Side-chain recognition between a nanobody and an HTH hxlR-type protein

The target was an HTH hxlR-type domain-containing protein from the TACK group.

Target sequence: MIDLSSKLRFLFGKGVIETIFYIAEFKKAGYYELYRQGFVVSRQAFSGILKVLEENGIAERKLIENRPPRVEYSLTGKGKEIAASLKHLNGIV

Starting nanobody, numbered sequentially along its chain: QVQLVETGGGLVQPGGSLRLSCTASGFTVSDNVMTWYRQAPGKQRELVAVIGIIGGATNYTDSVRGRFTISRDNTKNMVYLQMNSLKPEDTAVYYCNVFLGNSWGQGTQVTVSS

The predicted pose of the binder on its target:
């Protein structure tokens, strides 16, 4: 019997894989840049995705002290491993 | 049925320009994150440019930023790639698709050679 973790189930939620792949592809991305892709229409739901990715060590958030200040997201080492595994899985399904 | 038809490729000298077109059917371009990819011989297909759903937000890989412009015409259900200041390393077959899409057209060949 396989009991899927809540983290694994989260990865297949709406917009989550797309967000991970986008950040992996562009190496870093701002909050508004990611939201405007439209992977998830609700801003609240999209902010929740980023929060969970950060809390689970998949993405990291960095404050860029430019004018105006902005945050950037990038994948952690764990996040890059997850993206690579999802890309591999996507190629065989 | 999802179909994507790429046109506008050709042979051009370095520094030249080309405009690629993508005609989409079986889905609505404005409801999807649309992407141009390219594939050089012996290489993996790589993302080049993306245009998002909300406000038409665009992004580009560093190798083409400032030279290529992605756009769309929602009334014609088409996506475009304006390619300026072309370099030999831009030589590839160019494909449009939805982001992470699995349905591919034949692509359009771009060859940049002196």
């Amino acid at each position: 019997m396989i009991d899927l973790s809540s983290k694994l189930r989260f990865l297949f939620g709406k917009g989550v894989i797309e967000t991970i792949f986008y950040i992996a592809e562009f190496k870093k991305a701002g909050y508004y840049e990611l939201y405007r892709q439209g992977f998830v229409v609700s801003r609240q739901a999209f902010s929740g995705i980023l929060k969970v990715l950060e809390e689970n060590g998949i993405a990291e958030r960095k404050l860029i002290e430019n004018r105006p200040p902005r945050v950037e997201y990038s994948l952690t080492g764990k996040g890059k491993e997850i993206a690579a595994s999802l890309k591999h899985l996507n190629g065989i399904v | 049925q999802v179909q994507l038809v790429e046109t506008g490729g050709g042979l051009v000298q370095p520094g030249g320009s080309l405009r690629l077109s993508c005609t989409a059917s079986g889905f609505t371009v404005s409801d999807n994150v649309m992407t141009w990819y390219r594939q050089a011989p012996g290489k993996q297909r790589e993302l080049v440019a993306v245009i998002g759903i909300i406000g038409g937000a665009t992004n580009y890989t560093d190798s083409v930023r400032g030279r290529f412009t992605i756009s769309r015409d929602n009334t014609k259900n088409m996506v475009y790639l304006q390619m300026n200041s072309l370099k030999p390393e831009d030589t590839a077959v160019y494909y449009c698709n939805v982001f992470l899409g699995n349905s591919w057209g034949q692509g359009t060949q771009v060859t940049v050679s002196s």

All structures and effects described here were computed, by predicting each complex and assessing its interface, and none was measured.

The first design changed the nanobody's Phe99 to Tyr and Asn102 to Tyr, both in CDR3, and was predicted to diminish binding. Phe99 had rested against the target's Glu18, Phe21, Tyr22 and Phe39. Tyrosine still packed on Glu18 and Phe39, but met Phe21 and Tyr22 through hydrogen bonds to their backbone. Position 102 only grazed the target's Asn90 with either side chain. Trading aromatic packing for polar contacts may have been the cost, although the substitutions were not tested separately. The starting nanobody remained the running best.

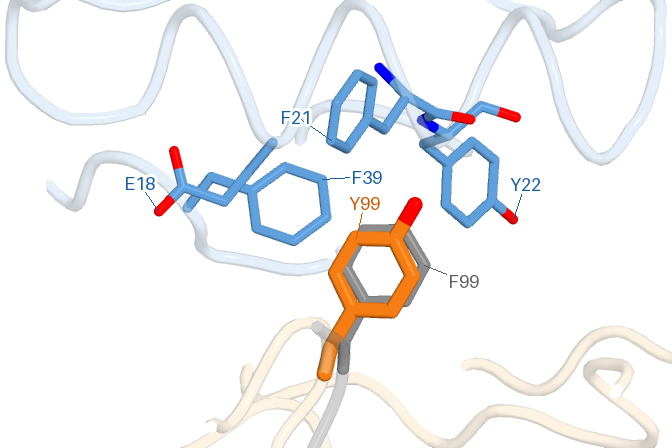
Phe99 to Tyr beside the target's Glu18, Phe21, Tyr22 and Phe39, with the old side chain in gray, the new one in orange and target residues in blue. The close-ups each come from a single predicted structure, whose polar contacts are dashed; some don't hold up in repeat predictions, and the text doesn't count them.

Changing Gly55 to Thr, in CDR2, was predicted to diminish binding. The glycine backbone had formed a hydrogen bond to the target's Arg36, whereas threonine scarcely reached that residue. The lost bond was a plausible cause.

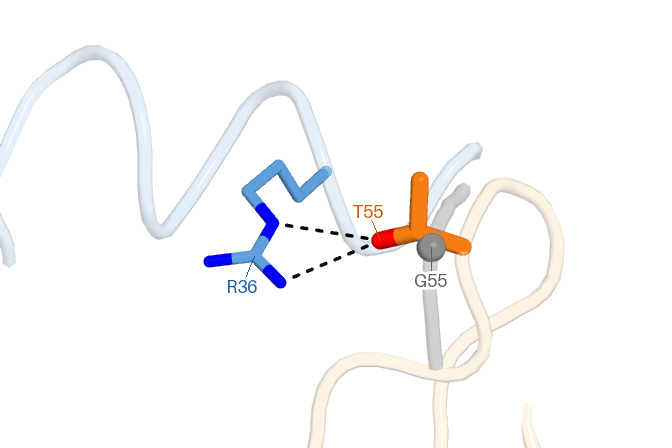
Gly55 to Thr, with the target's Arg36.

Ile54 to Leu in CDR2, combined with Phe99 to Arg, was predicted to diminish binding sharply. Ile54 had packed on the target's Tyr35, Arg36 and Gly38, with its backbone hydrogen-bonded to Arg36. The variant could not be placed reliably on the target, so its contacts were unknown. A charged group was probably ill suited to the largely aromatic surroundings of position 99, but this design alone could not apportion the loss.

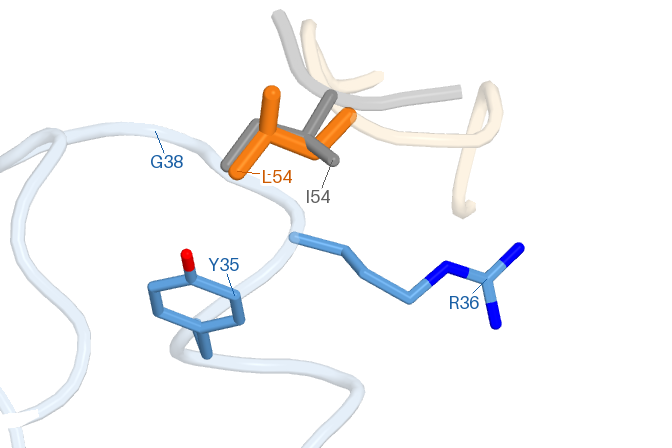
Ile54 to Leu, with the target's Tyr35, Arg36 and Gly38.

With Gly55 to Val, predicted binding was essentially unchanged, and the running best kept its glycine. Valine preserved the backbone hydrogen bond to the target's Arg36. Since valine and threonine have similar branched shapes, a lack of room was unlikely to explain the threonine result. The outcomes seemed to follow the backbone bond, though the contacts did not reveal why only valine retained it.

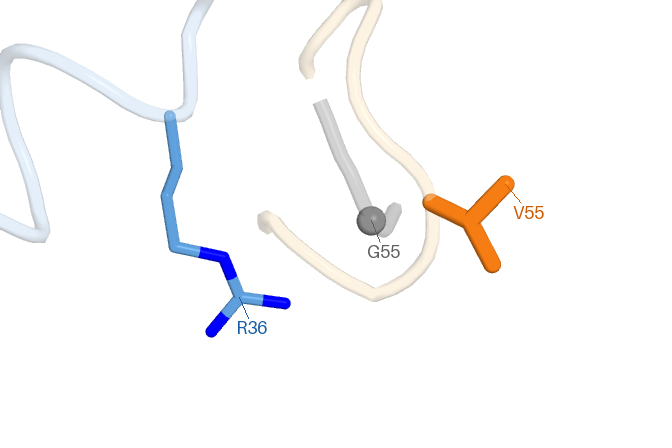
Gly55 to Val, with the target's Arg36.

The substitution of Asn59 to Thr, in CDR2, was predicted to diminish binding greatly. Asparagine had hydrogen-bonded to the target's Tyr22 and Glu33 while lying against Phe26. With threonine, no dependable binding mode emerged. Its hydroxyl sits closer to the backbone than the asparagine amide and may have been unable to reach the same partners.

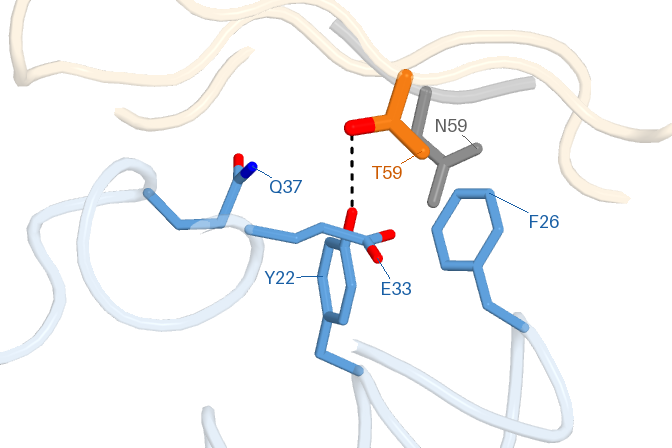
Asn59 to Thr, with the target's Tyr22, Phe26, Glu33 and Gln37.

Phe99 to Thr, made alone, was also predicted to diminish binding severely, and the nanobody's position became uncertain. A small polar side chain presumably could not fill the space the phenyl ring had occupied among the target's Glu18, Phe21, Tyr22 and Phe39.

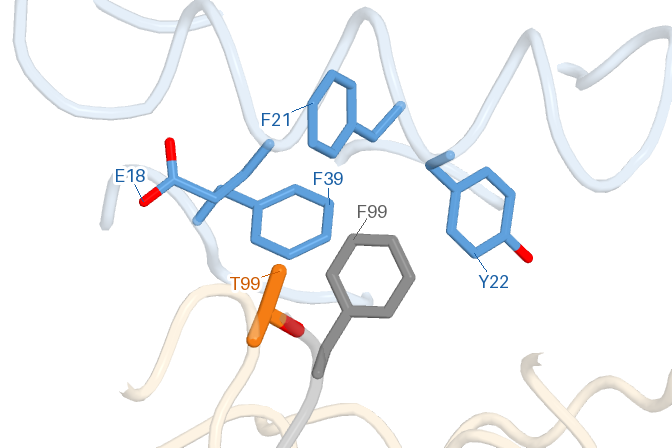
Phe99 to Thr, with the target's Glu18, Phe21, Tyr22 and Phe39.

The next design paired Phe99 to Leu with Asn102 to Leu and was predicted to diminish binding steeply. It yielded no trustworthy complex. Because Asn102 had hardly contacted the target, position 99 was the likelier source. If so, hydrophobicity alone was insufficient there, and the target's neighboring rings called for a broad, flat partner.

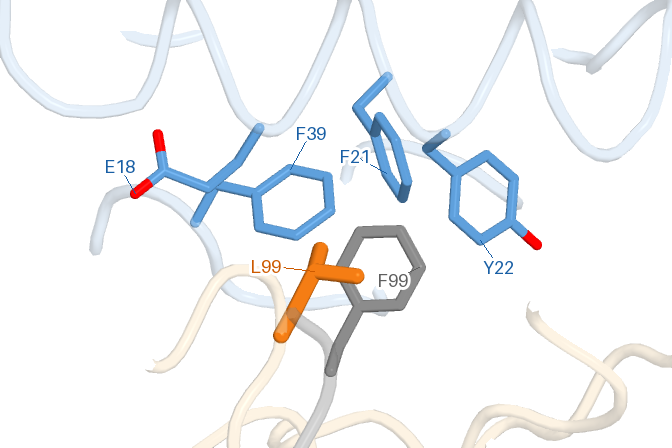
Phe99 to Leu, with the target's Glu18, Phe21, Tyr22 and Phe39.

Together, Ile54 to Leu and Phe99 to Tyr were predicted to diminish binding. Leucine kept the packing on the target's Tyr35, Arg36 and Gly38 and the backbone-to-backbone bond with Arg36, but lost the further hydrogen bond to that residue. Tyrosine bonded to the backbone of the target's Tyr22 and no longer packed on Phe21. Either loss could have mattered. Leu54 was nonetheless compatible with a defined complex, which pointed to Arg99 as the main difficulty in the earlier pairing.

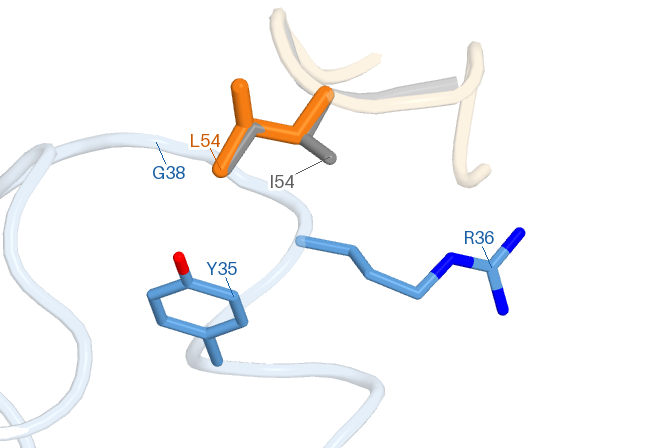
Ile54 to Leu, with the target's Tyr35, Arg36 and Gly38.

Changing Ala57 to Gln, in CDR2, was predicted to boost binding. Alanine had touched only the target's Arg36, while glutamine packed on both Arg36 and Glu33. Nearby, the backbone of the nanobody's Gly52 gained a hydrogen bond to the target's Gln37. A longer, neutral polar side chain appeared to suit this stretch of helix, where it could lie against residues of opposite charge without repelling either. This design became the running best, and Gln57 was carried forward.

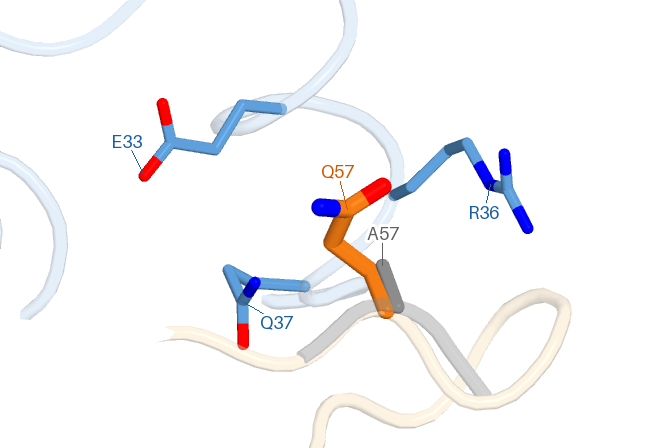
Ala57 to Gln, with the target's Glu33, Arg36 and Gln37.

On that background, Ile53 to Leu in CDR2 and Phe99 to Tyr were predicted to diminish binding. In the running best, Ile53 packed on the target's Gln37 and Gly38 and shared a backbone bond with Gln37. Leucine kept these contacts and added a backbone bond with Arg36. Tyr99 bonded to the backbone of the target's Glu18 and Tyr22 but again gave up Phe21 packing, and the nanobody's Val33, in CDR1, lost its contact with Gln37. Every Tyr99 design had lost Phe21 packing and fared worse, which implicated the tyrosine without isolating it.

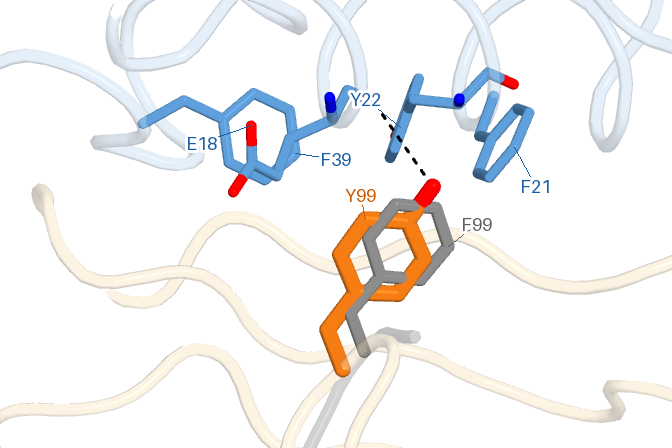
Phe99 to Tyr, with the target's Glu18, Phe21, Tyr22 and Phe39.

A design carrying Asn59 to Tyr was predicted to diminish binding drastically and had no reliable placement. Although tyrosine can donate a hydrogen bond, its rigid ring probably could not fit beside the target's Phe26 while reproducing the asparagine's bonds to Tyr22 and Glu33.

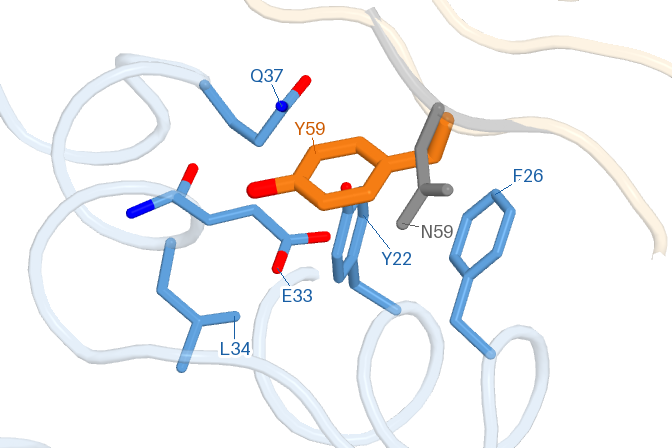
Asn59 to Tyr, laid onto the earlier design's pose, with the target's Tyr22, Phe26, Glu33, Leu34 and Gln37.

Gly55 to Tyr and Asn59 to Asp, introduced together, were predicted to diminish binding greatly, leaving the arrangement of the complex unresolved. Aspartate resembles asparagine in shape, but it replaces a hydrogen-bond donor with a negative charge, which would be expected to repel the target's Glu33. The bulky Tyr55 might also have disturbed the backbone bond to the target's Arg36, and the two effects could not be separated.

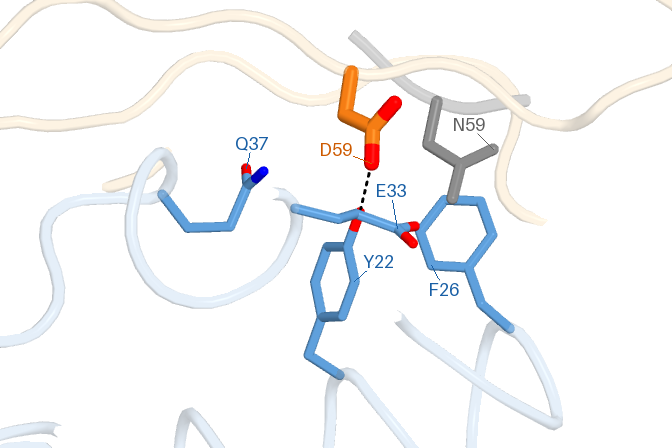
Asn59 to Asp, with the target's Tyr22, Phe26, Glu33 and Gln37.

For Val50 to Phe, in CDR2, the prediction was sharply diminished binding. Valine had packed against the target's Phe26 in the running best, and the variant found no convincing fit. The larger ring may have crowded a space that valine already filled, so an aromatic neighbor on the target did not guarantee room for another.

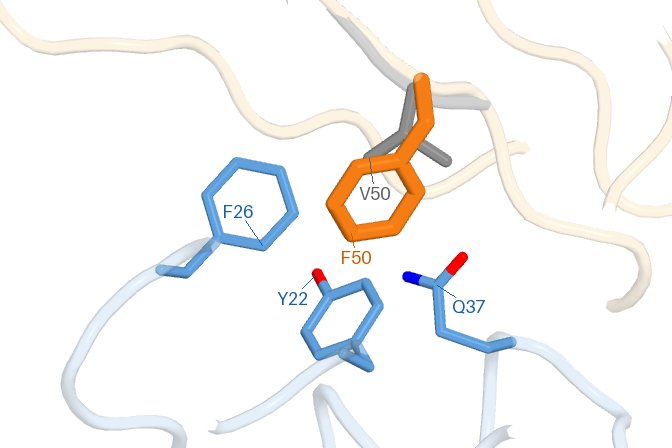
Val50 to Phe, laid onto the earlier design's pose, with the target's Tyr22, Phe26 and Gln37.

Asn59 to Arg was predicted to boost binding. In place of asparagine's hydrogen bonds to the target's Tyr22 and Glu33, arginine packed along Tyr22, Phe26 and Glu33, formed a salt bridge with Glu33 and hydrogen-bonded to the backbone of Phe26 and Lys28. Its flexible stem could apparently follow the aromatic surface and deliver a positive, hydrogen-donating tip to the acceptors beyond. These gains seemed to outweigh the loss of the bond between the nanobody's Gly52 and the target's Gln37. The design, with Gln57 and Arg59, became the running best.

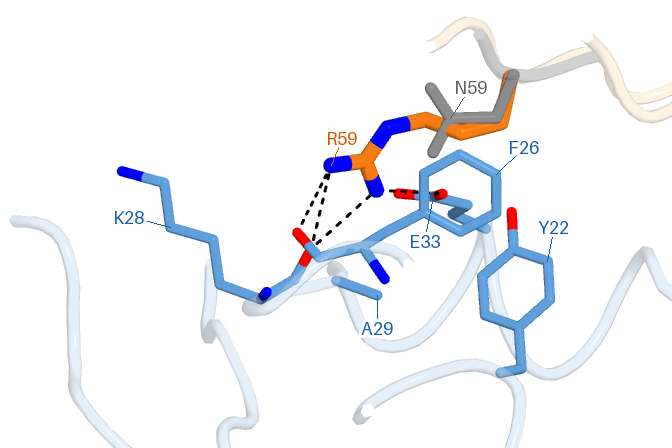
Asn59 to Arg, with the target's Tyr22, Phe26, Lys28, Ala29 and Glu33.

Adding Ile53 to Lys and Gly56 to Asp, both in CDR2, was predicted to boost binding further. Ile53, whose contacts had shifted somewhat between designs, had shared backbone bonds with the target's Arg36 and Gln37 and packed on Gly38. Lysine lost the Arg36 bond, kept the others and gained a hydrogen bond to the backbone of Gly38. A long donor side chain may have suited this target loop, where glycine leaves the main chain accessible. Position 56 made no persistent target contact before or after, but an indirect contribution from aspartate could not be excluded. Both substitutions entered the running best.

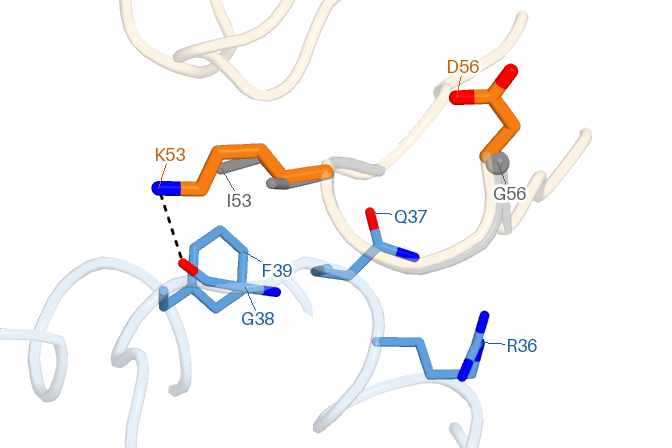
Ile53 to Lys and Gly56 to Asp, with the target's Arg36, Gln37, Gly38 and Phe39.

Arg59 to Leu, together with Leu100 to Ile in CDR3, was predicted to diminish binding severely, and no well-defined complex was obtained. Leucine could supply neither arginine's salt bridge to the target's Glu33 nor its hydrogen bonds to the target backbone. Leu100 had packed on the target's Glu18 and Phe21, and the different branching of isoleucine might have added to the loss.

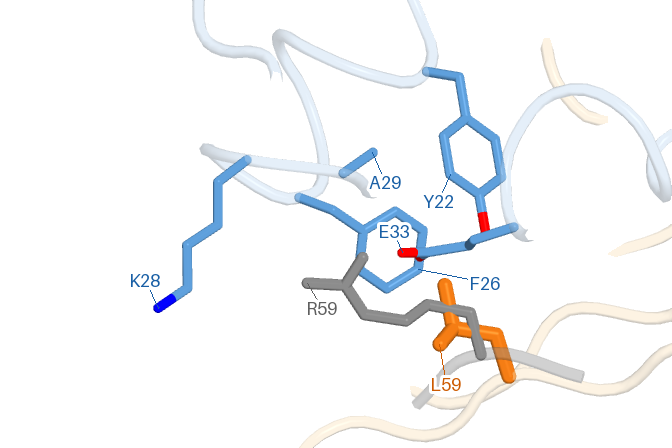
Arg59 to Leu, with the target's Tyr22, Phe26, Lys28, Ala29 and Glu33.

Arg59 to Tyr was predicted to diminish binding greatly, again without a credible placement. The result echoed the earlier tyrosine at this position. A stiff, neutral ring presumably could not replace a side chain that both conformed to the target's Tyr22 and Phe26 and paired with Glu33.

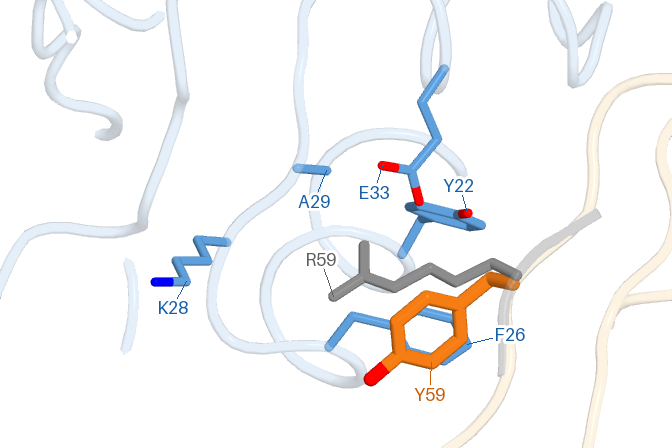
Arg59 to Tyr, laid onto the earlier design's pose, with the target's Tyr22, Phe26, Lys28, Ala29 and Glu33.

The best design overall therefore carried Ile53 to Lys, Gly56 to Asp, Ala57 to Gln and Asn59 to Arg, all in CDR2. Together they were predicted to boost binding greatly over the starting nanobody, with a confidently modelled interface.

Final sequence: QVQLVETGGGLVQPGGSLRLSCTASGFTVSDNVMTWYRQAPGKQRELVAVIGKIGDQTRYTDSVRGRFTISRDNTKNMVYLQMNSLKPEDTAVYYCNVFLGNSWGQGTQVTVSS

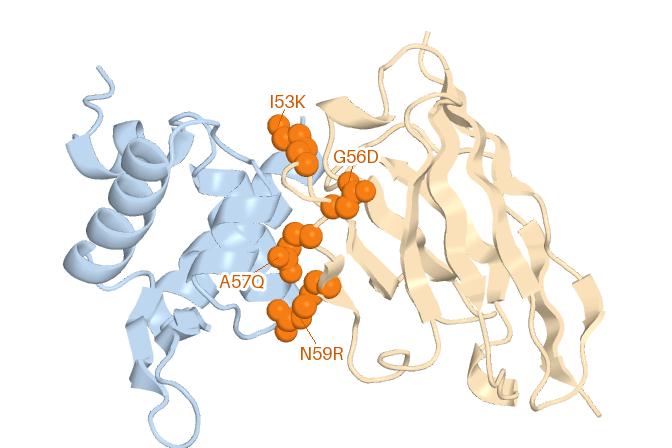
The whole final complex, with the target in pale blue, the nanobody in pale orange and the side chains that differ from the start as orange spheres.

Against this target, the predictions favored close nonpolar packing on the aromatic surface. In the nanobody, Phe99 lay among the target's Glu18, Phe21, Tyr22 and Phe39, with Leu100 beside it on Glu18 and Phe21. A compact Val50 met the target's Phe26. The framework residue Leu47 covered Glu25 and Phe26, and Val33 touched Gln37 and Phe39, though neither nanobody position was varied. Every design that replaced Phe99 fared worse, even with tyrosine, as did the one that enlarged Val50 to phenylalanine.

Around the target's Glu33 and the segment from Tyr35 to Gly38, the predictions favored long, flexible polar side chains supported by backbone hydrogen bonds. Position 59 did best with arginine, which combined packing, hydrogen donation and a charge complementary to Glu33. Threonine and tyrosine were strongly disfavored there, as were the designs containing aspartate or leucine. Glutamine suited position 57, and Lys53 with Asp56 was favored as a pair. Ile54 was best retained for its packing and backbone pairing with the target's Arg36, while position 55 accepted glycine or valine but did less well with threonine.